# Nanobody swaps against Bacillales MutT

The target was the DNA mismatch repair protein MutT from Bacillales, possibly a single domain of it.

Target sequence: MKKWFGSAAICVNDNYEVLMVRAKESDTWEVPSGSIEEGETPEECCVREVREETGYTVEVKELLFVKTSVIEEVNVKAHYFLVEIVGESTGIEDPDEIIDEVDWKSLSEIVKHKLTYAEDEKILANIVKSQMLHG

Starting nanobody (both chains numbered sequentially, without an antibody scheme): QVKLQESGGGLVQPGESLTLSCAVSVRIRSSNDVGWYRQAPGKQREMVASILGGDDKDYLDSVKGRFTVSRDNTKNTVKLQMNSLKPEDTAIYYCNALFIRPTSGREYWGQGTQVTVSS

The predicted pose of the binder on its target:
Amino acid sequence: MKKWFGSAAICVNDNYEVLMVRAKESDTWEVPSGSIEEGETPEECCVREVREETGYTVEVKELLFVKTSVIEEVNVKAHYFLVEIVGESTGIEDPDEIIDEVDWKSLSEIVKHKLTYAEDEKILANIVKSQMLHG
Amino acid sequence: QVKLQESGGGLVQPGESLTLSCAVSVRIRSSNDVGWYRQAPGKQREMVASILGGDDKDYLDSVKGRFTVSRDNTKNTVKLQMNSLKPEDTAIYYCNALFIRPTSGREYWGQGTQVTVSS
């Protein structure tokens, strides 16, 4: 079975909104993410994918967890990082790619309007609530 | 919208060669799974050749040694070189791309190109 390795970024702002992206033809929002390239660490992948999909420059604060799953008969291993913005957005850097929209979404919006996958909704709810308790 | 467009199909004699090409409307990364499937009349669609990570290629046993899949990510194209064609290779050939993310996969198909090998 084929293997896929990647990173995902969870970025929560001072208003407890989550940085999310959406493909041009989709109604579903997701966190910035993508596959690890040759010679790249999971952290480098995370920073690069945020820059490409959102234009923001971030730094990795913490590895939150590693998720394993099977998607379309591919073994998927994704590193989820908590990240912090350290530079202003320069816009989506590859407009011909699948991702063409970036926004900040509150947990309330995500839940009420079912903006993302049920699995991701649970992940985001836990992390946002943790940020509220520690913030 | 992601679009895949095949070209290079046609009518050939046994033993001849064809090159199929697939133009992809968005940038292909080396981590994307791309490949070729075929469907003969009355049969299920089957994987012919796939490429994962740029160098990890997989082939249907009956085409191994005769077909070669490749991609050029700078030109956003996927190619299938088909040598020593046989009548049983007659089918509609489809380009396929699978874009994987941590929670989702998005699969895209071309419209297909007919390959006919005379008997």
């Amino acid at each position: 079975m084929k293997k896929w390795f990647g990173s995902a970024a969870i970025c929560v702002n001072d208003n407890y909104e989550v940085l999310m992206v959406r493909a041009k033809e989709s109604d579903t929002w997701e966190v910035p993410s993508g596959s690890i390239e040759e010679g790249e660490t999971p952290e480098e992948c995370c920073v690069r994918e945020v820059r490409e999909e959102t234009g923001y420059t971030v730094e990795v604060k913490e590895l939150l967890f590693v998720k394993t799953s099977v998607i379309e008969e591919v073994n998927v291993k994704a590193h989820y990082f908590l990240v912090e913005i350290v530079g202003e957005s320069t816009g989506i850097e590859d407009p011909d790619e699948i991702i063409d929209e970036v926004d900040w979404k509150s947990l309330s919006e995500i839940v009420k309007h079912k903006l993302t996958y049920a699995e991701d909704e649970k992940i985001l709810a836990n992390i946002v609530k943790s940020q509220m308790l520690h913030g | 919208q992601v679009k895949l467009q095949e070209s290079g199909g046609g009518l050939v004699q046994p033993g001849e060669s064809l090159t199929l090409s697939c133009a992809v409307s968005v940038r292909i990364r080396s981590s994307n799974d791309v490949g070729w499937y075929r469907q003969a009349p009355g049969k299920q669609r089957e994987m012919v050749a796939s490429i994962l990570g740029g160098d990890d290629k997989d082939y249907l046993d009956s085409v191994k040694g005769r077909f070669t899949v490749s991609r050029d990510n700078t030109k956003n194209t996927v190619k299938l070189q088909m040598n020593s064609l046989k009548p049983e290779d007659t089918a509609i050939y489809y380009c396929n791309a699978l874009f994987i993310r941590p929670t989702s996969g998005r699969e895209y198909w071309g419209q297909g190109t007919q390959v006919t090998v005379s008997s």

Every structure described here came from computation, and every gain, loss or lack of change was a prediction rather than a measurement.

## CDR1, CDR3 and the target's acidic residues

Trial 1 made the swap R27K in CDR1, which was predicted to be neutral. The binder's arginine had formed a salt bridge with target D94, whereas the lysine rested against target P95. Losing the bridge at no apparent cost suggested that this charge pair contributed little, or that the new contact made up for it. The starting design remained the running best.

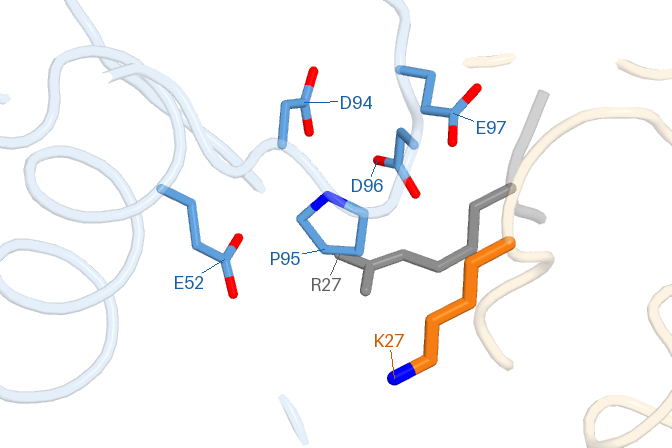
R27K near target D94, P95 and D96, with the old side chain in gray, the new one in orange and target residues in blue. Dashes in these pictures mark polar contacts in a single prediction; only those that persist from model to model count as bonds in the text.

In trial 2, T103K in CDR3 was computed to be strongly unfavorable. The binder's threonine had hydrogen-bonded to target K67 and D120 and lain against target Y117 and D120. With lysine, the complex could not be modelled reliably, so its new contacts were unknown. A long, positive side chain may have been too much for a confined site that already held target K67, despite the acid nearby. The swap was dropped.

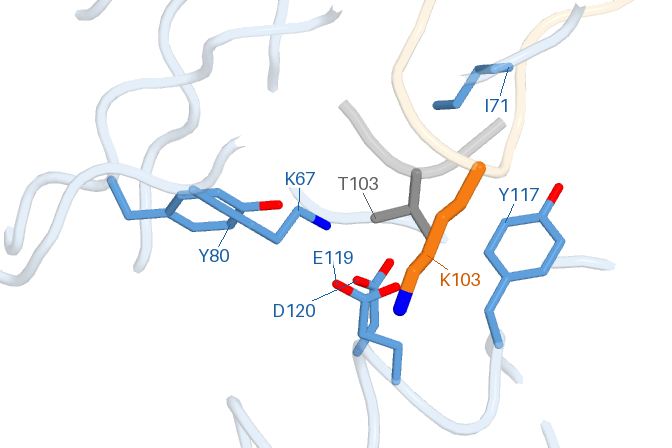
T103K laid onto the earlier design's pose, among target K67, Y117, E119 and D120.

R29N in CDR1, tested in trial 3, was predicted to improve binding. The binder's arginine had made salt bridges with target E37, E49 and E52, but it also sat close to the like charge of target R48. The asparagine gave up all of this and only grazed target D96. Exposed salt bridges often repay little of the cost of displacing water and immobilizing a long side chain, and relief from R48 may also have mattered. R29N entered the running best.

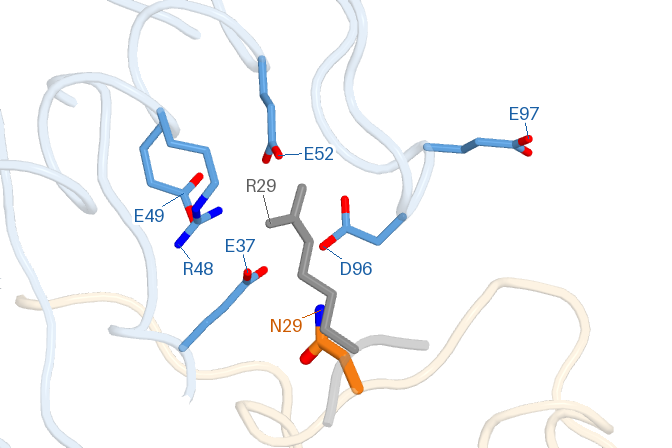
R29N with target E37, R48, E49, E52 and D96.

## Around target W4

Trial 4 introduced S31A in CDR1 and was expected to make no real difference. The binder's serine had touched target W4 and S35, while its backbone hydrogen-bonded to W4. Alanine kept only the backbone bond, and binder R27 picked up a contact with target P95. The serine hydroxyl therefore seemed dispensable, and the running best stayed as it was.

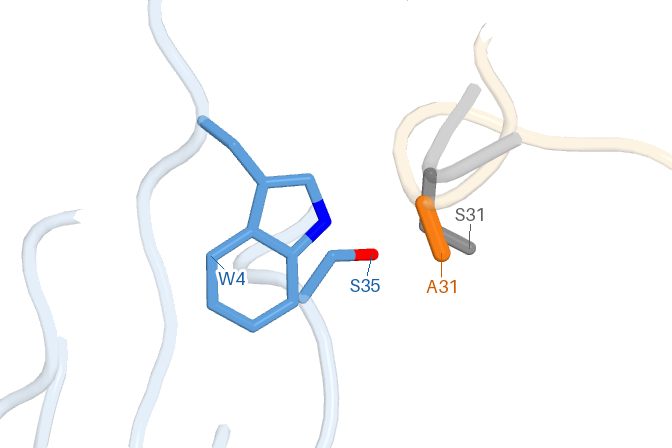
S31A beside target W4 and S35.

S31I, in trial 5, was expected to hurt. Unlike alanine, isoleucine lost the backbone bond to target W4 and made no consistent contact of its own. Binder R27, S30 and N32 found new contacts with target P95, D96 and W4, respectively, but binder S50 and D56 let go of the target's K2–K3 segment. The bulky, branched side chain probably did not fit and shifted the neighboring loops. Serine was kept.

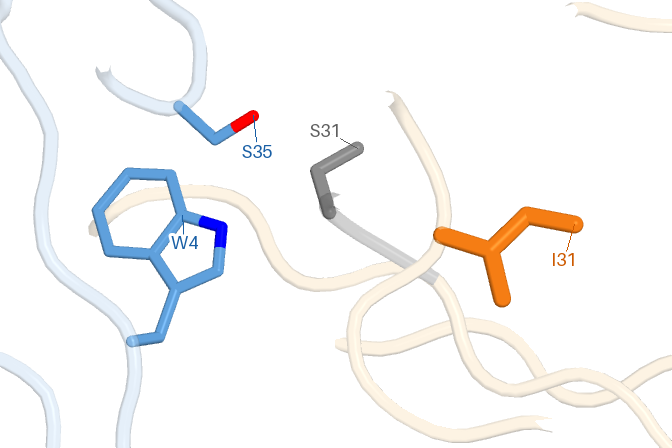
S31I beside target W4 and S35.

For trial 6, P102G in CDR3 was predicted to be severely deleterious. The binder's proline had nestled against W4, S33, A78 and Y80 on the target's strands, and the glycine variant had no dependable placement on the target. Proline both fills space and stiffens a loop, so glycine likely cost the design a nonpolar contact surface and a preformed shape at once. Proline stayed.

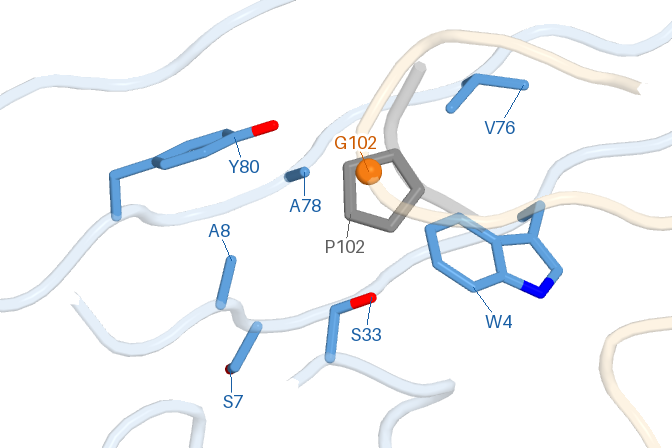
P102G among target W4, S33, A78 and Y80.

## Around target K2

Trial 7 tested D56Q in CDR2, which was computed to be favorable. Glutamine did what aspartate had done, lying against target K2 and hydrogen-bonding to the backbone of target K3. Elsewhere, binder R27 gained a contact with target P95, and binder S104 a hydrogen bond to target Y117. The local contacts did not explain the gain, although a longer, neutral amide may suit a backbone partner better than a carboxylate does. D56Q joined R29N in the running best.

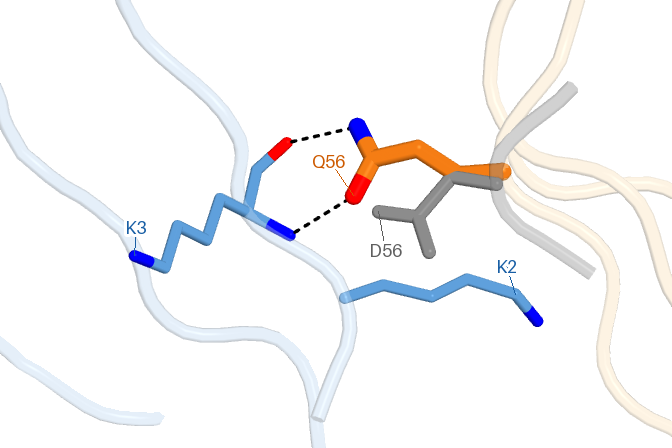
D56Q next to target K2 and K3.

The CDR1 swap D33L, in trial 8, was predicted to be neutral. The binder's aspartate had both touched target K2 and formed a salt bridge with it, and leucine preserved only the touch. Binder D58 formed its own bridge to K2, while the bond from binder S104 to target Y117 disappeared. One acid apparently stood in for another, which could explain the even result. The swap was not carried forward.

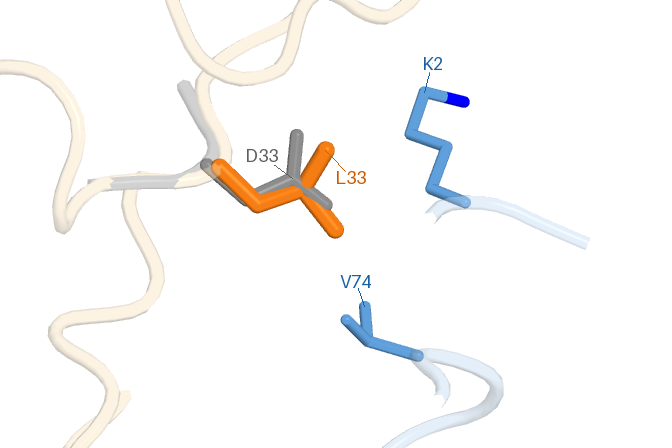
D33L with target K2 and V74.

## The sides of CDR3 and the neighboring loops

In trial 9, R106N in CDR3 was predicted to impair binding sharply. In the running best, the arginine only brushed target A23, K24, E25 and S26, and asparagine made no lasting contact at all. Farther away, binder D33, S50 and Q56 lost contacts with target K2. So light a local contact hardly accounted for the size of the effect, but the distant losses suggested that a large residue here helped to seat the whole nanobody. The running best kept its arginine.

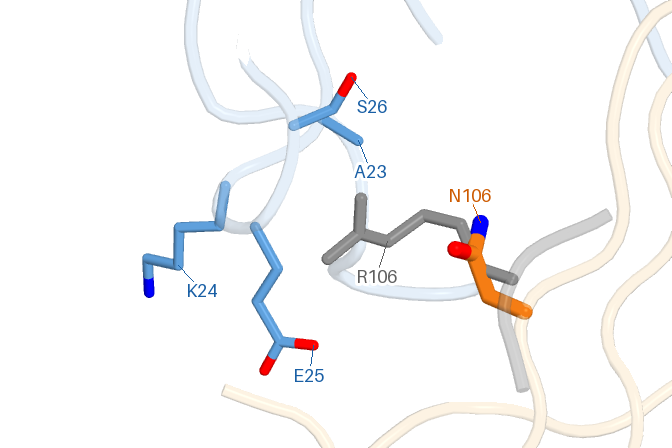
R106N alongside target A23, K24, E25 and S26.

Trial 10 combined S50T+L98P+F99W, and the set was computed to be highly unfavorable. Binder S50 in CDR2 had hydrogen-bonded to target K2, while in CDR3, binder L98 had leaned on target E72 and binder F99 on target I98. The variant gave no trustworthy complex to compare. Proline could have distorted the base of CDR3, and the larger tryptophan or threonine could have crowded their sites, but the effects could not be separated. None of these swaps was kept.

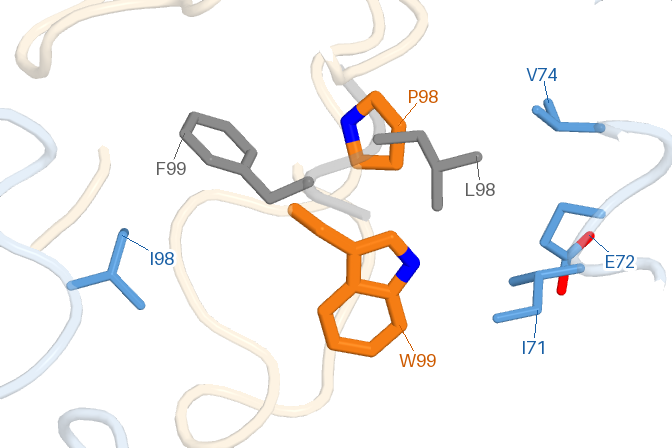
L98P and F99W laid onto the earlier design's pose, near target I71, E72, V74 and I98.

L98H+P102Q+Y108V, all in CDR3, made up trial 11 and was expected to hurt badly. Beforehand, binder L98 had contacted target E72, binder P102 had sat against target W4, S33 and A78, and binder Y108 had just reached target I98. The position of the variant on the target was too uncertain to read. Losing the proline was a plausible cause, given trial 6, though the other swaps may have contributed. The running best was unchanged.

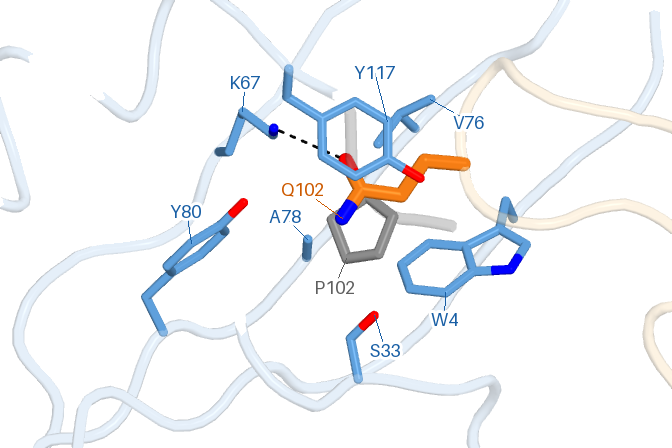
P102Q with target W4, S33, A78 and Y80.

Trial 12 returned to CDR1 with N29S, predicted to be strongly deleterious. In the running best, the binder's asparagine now hydrogen-bonded to target D96. Serine lost that bond and made only a glancing contact with target S35, and binder S50 and Q56 came away from target K2 and K3. The benefit in trial 3 thus seemed to involve more than removing arginine: the amide's reach or its effect on loop shape probably mattered too. Asparagine was retained.

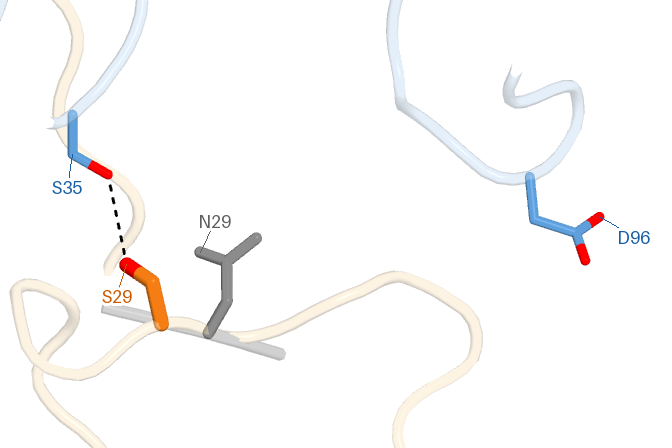
N29S with target S35 and D96.

In trial 13, S31G+V34L+R106Y was predicted to be beneficial. In CDR1, the backbone of binder S31 had been bonded to target S35 in the running best, and that of glycine bonded to target W4 instead. Neither valine nor leucine at binder position 34 engaged the target consistently. In CDR3, tyrosine replaced the arginine's faint contacts, settling against target A23 and I98 and hydrogen-bonding to target E30.

Binder D58 also gained contact and a salt bridge with target K2, and binder R101 drew against target E30, while binder S104 lost its hydrogen bond to target Y117. Tyrosine's ring and hydroxyl looked well suited to a patch that was part nonpolar and part acidic, but no swap was tested alone, so the credit belonged to the set. All three entered the running best.

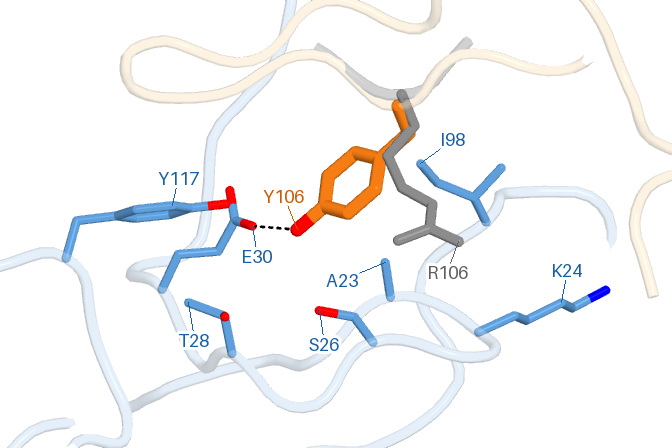
R106Y among target A23, S26, E30 and I98.

## The tip of CDR3 and the edge of CDR2

Trial 14 tested T103I in CDR3, which was computed to be neither favorable nor unfavorable. Threonine had contacted target Y117 and D120 and hydrogen-bonded to the latter. Isoleucine kept only Y117, and binder L52 lost touch with target W4. The hydrogen bond was apparently not essential. Together with trial 2, this suggested that the site accepted a compact, branched, uncharged residue much more readily than a long cation. Threonine remained.

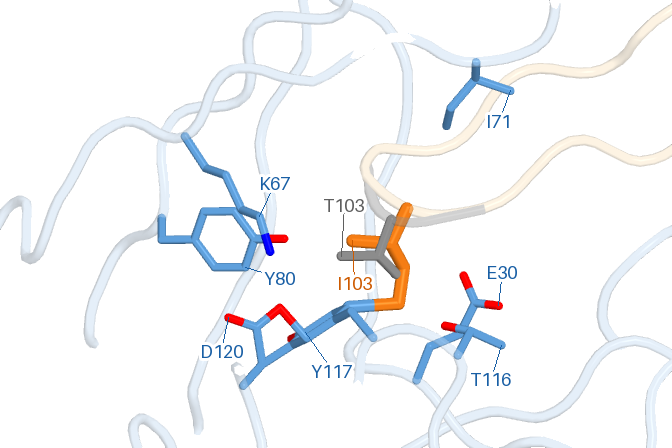
T103I among target K67, Y117 and D120.

K57I in CDR2, the swap in trial 15, was predicted to leave binding about the same. Neither lysine nor isoleucine made a persistent contact with the target, which fit the lack of effect, although binder L52 again slipped off target W4. The swap was not adopted.

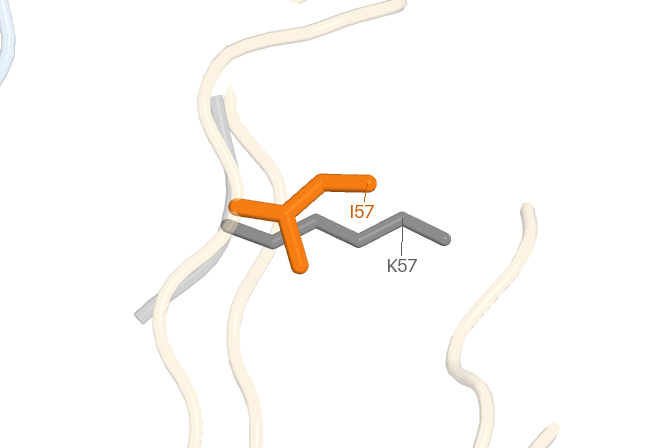
K57I, with no target residue close enough to be drawn.

## The whole interface

The best design overall came from trial 13 and carried R29N+S31G+V34L+D56Q+R106Y. Its predicted binding was far better than that of the start, and its interface was modelled with confidence.

Final nanobody: QVKLQESGGGLVQPGESLTLSCAVSVRINSGNDLGWYRQAPGKQREMVASILGGDQKDYLDSVKGRFTVSRDNTKNTVKLQMNSLKPEDTAIYYCNALFIRPTSGYEYWGQGTQVTVSS

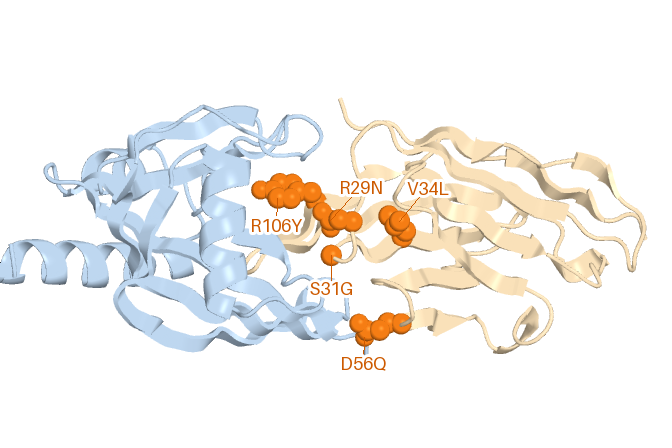
The final complex, with the target in pale blue, the binder in pale orange and the side chains that differ from the start as orange spheres.

The predictions favored a binder built around CDR3, with proline at position 102 against target W4, S33, A78 and Y80. Beside it, binder I100 covered target W4 and V74, and binder R101 formed salt bridges with target E30 and E53, though neither was varied. Binder position 103, by target Y117 and D120, accepted threonine or isoleucine. Position 106 seemed to need a large side chain, and the best design placed tyrosine there, against target A23, E30 and I98.

In the other loops, the predictions favored asparagine at binder position 29, near target D96, and a small residue at 31 that let the backbone reach target W4. Target K2 and K3 were best met by glutamine at binder position 56, with binder S50, L52 and an acid at 33 or 58 gathered around K2. Binder positions 27 and 57 tolerated the swaps tried.

The changes to avoid, by these predictions, were replacing binder P102, putting lysine at 103, shortening 106 to asparagine or 29 to serine, and adding a bulky branched residue at 31. Both combinations that altered binder L98 also fared poorly. Salt bridges alone were an unreliable guide, since those of binder R27, R29 and D33 could each be given up without a predicted loss.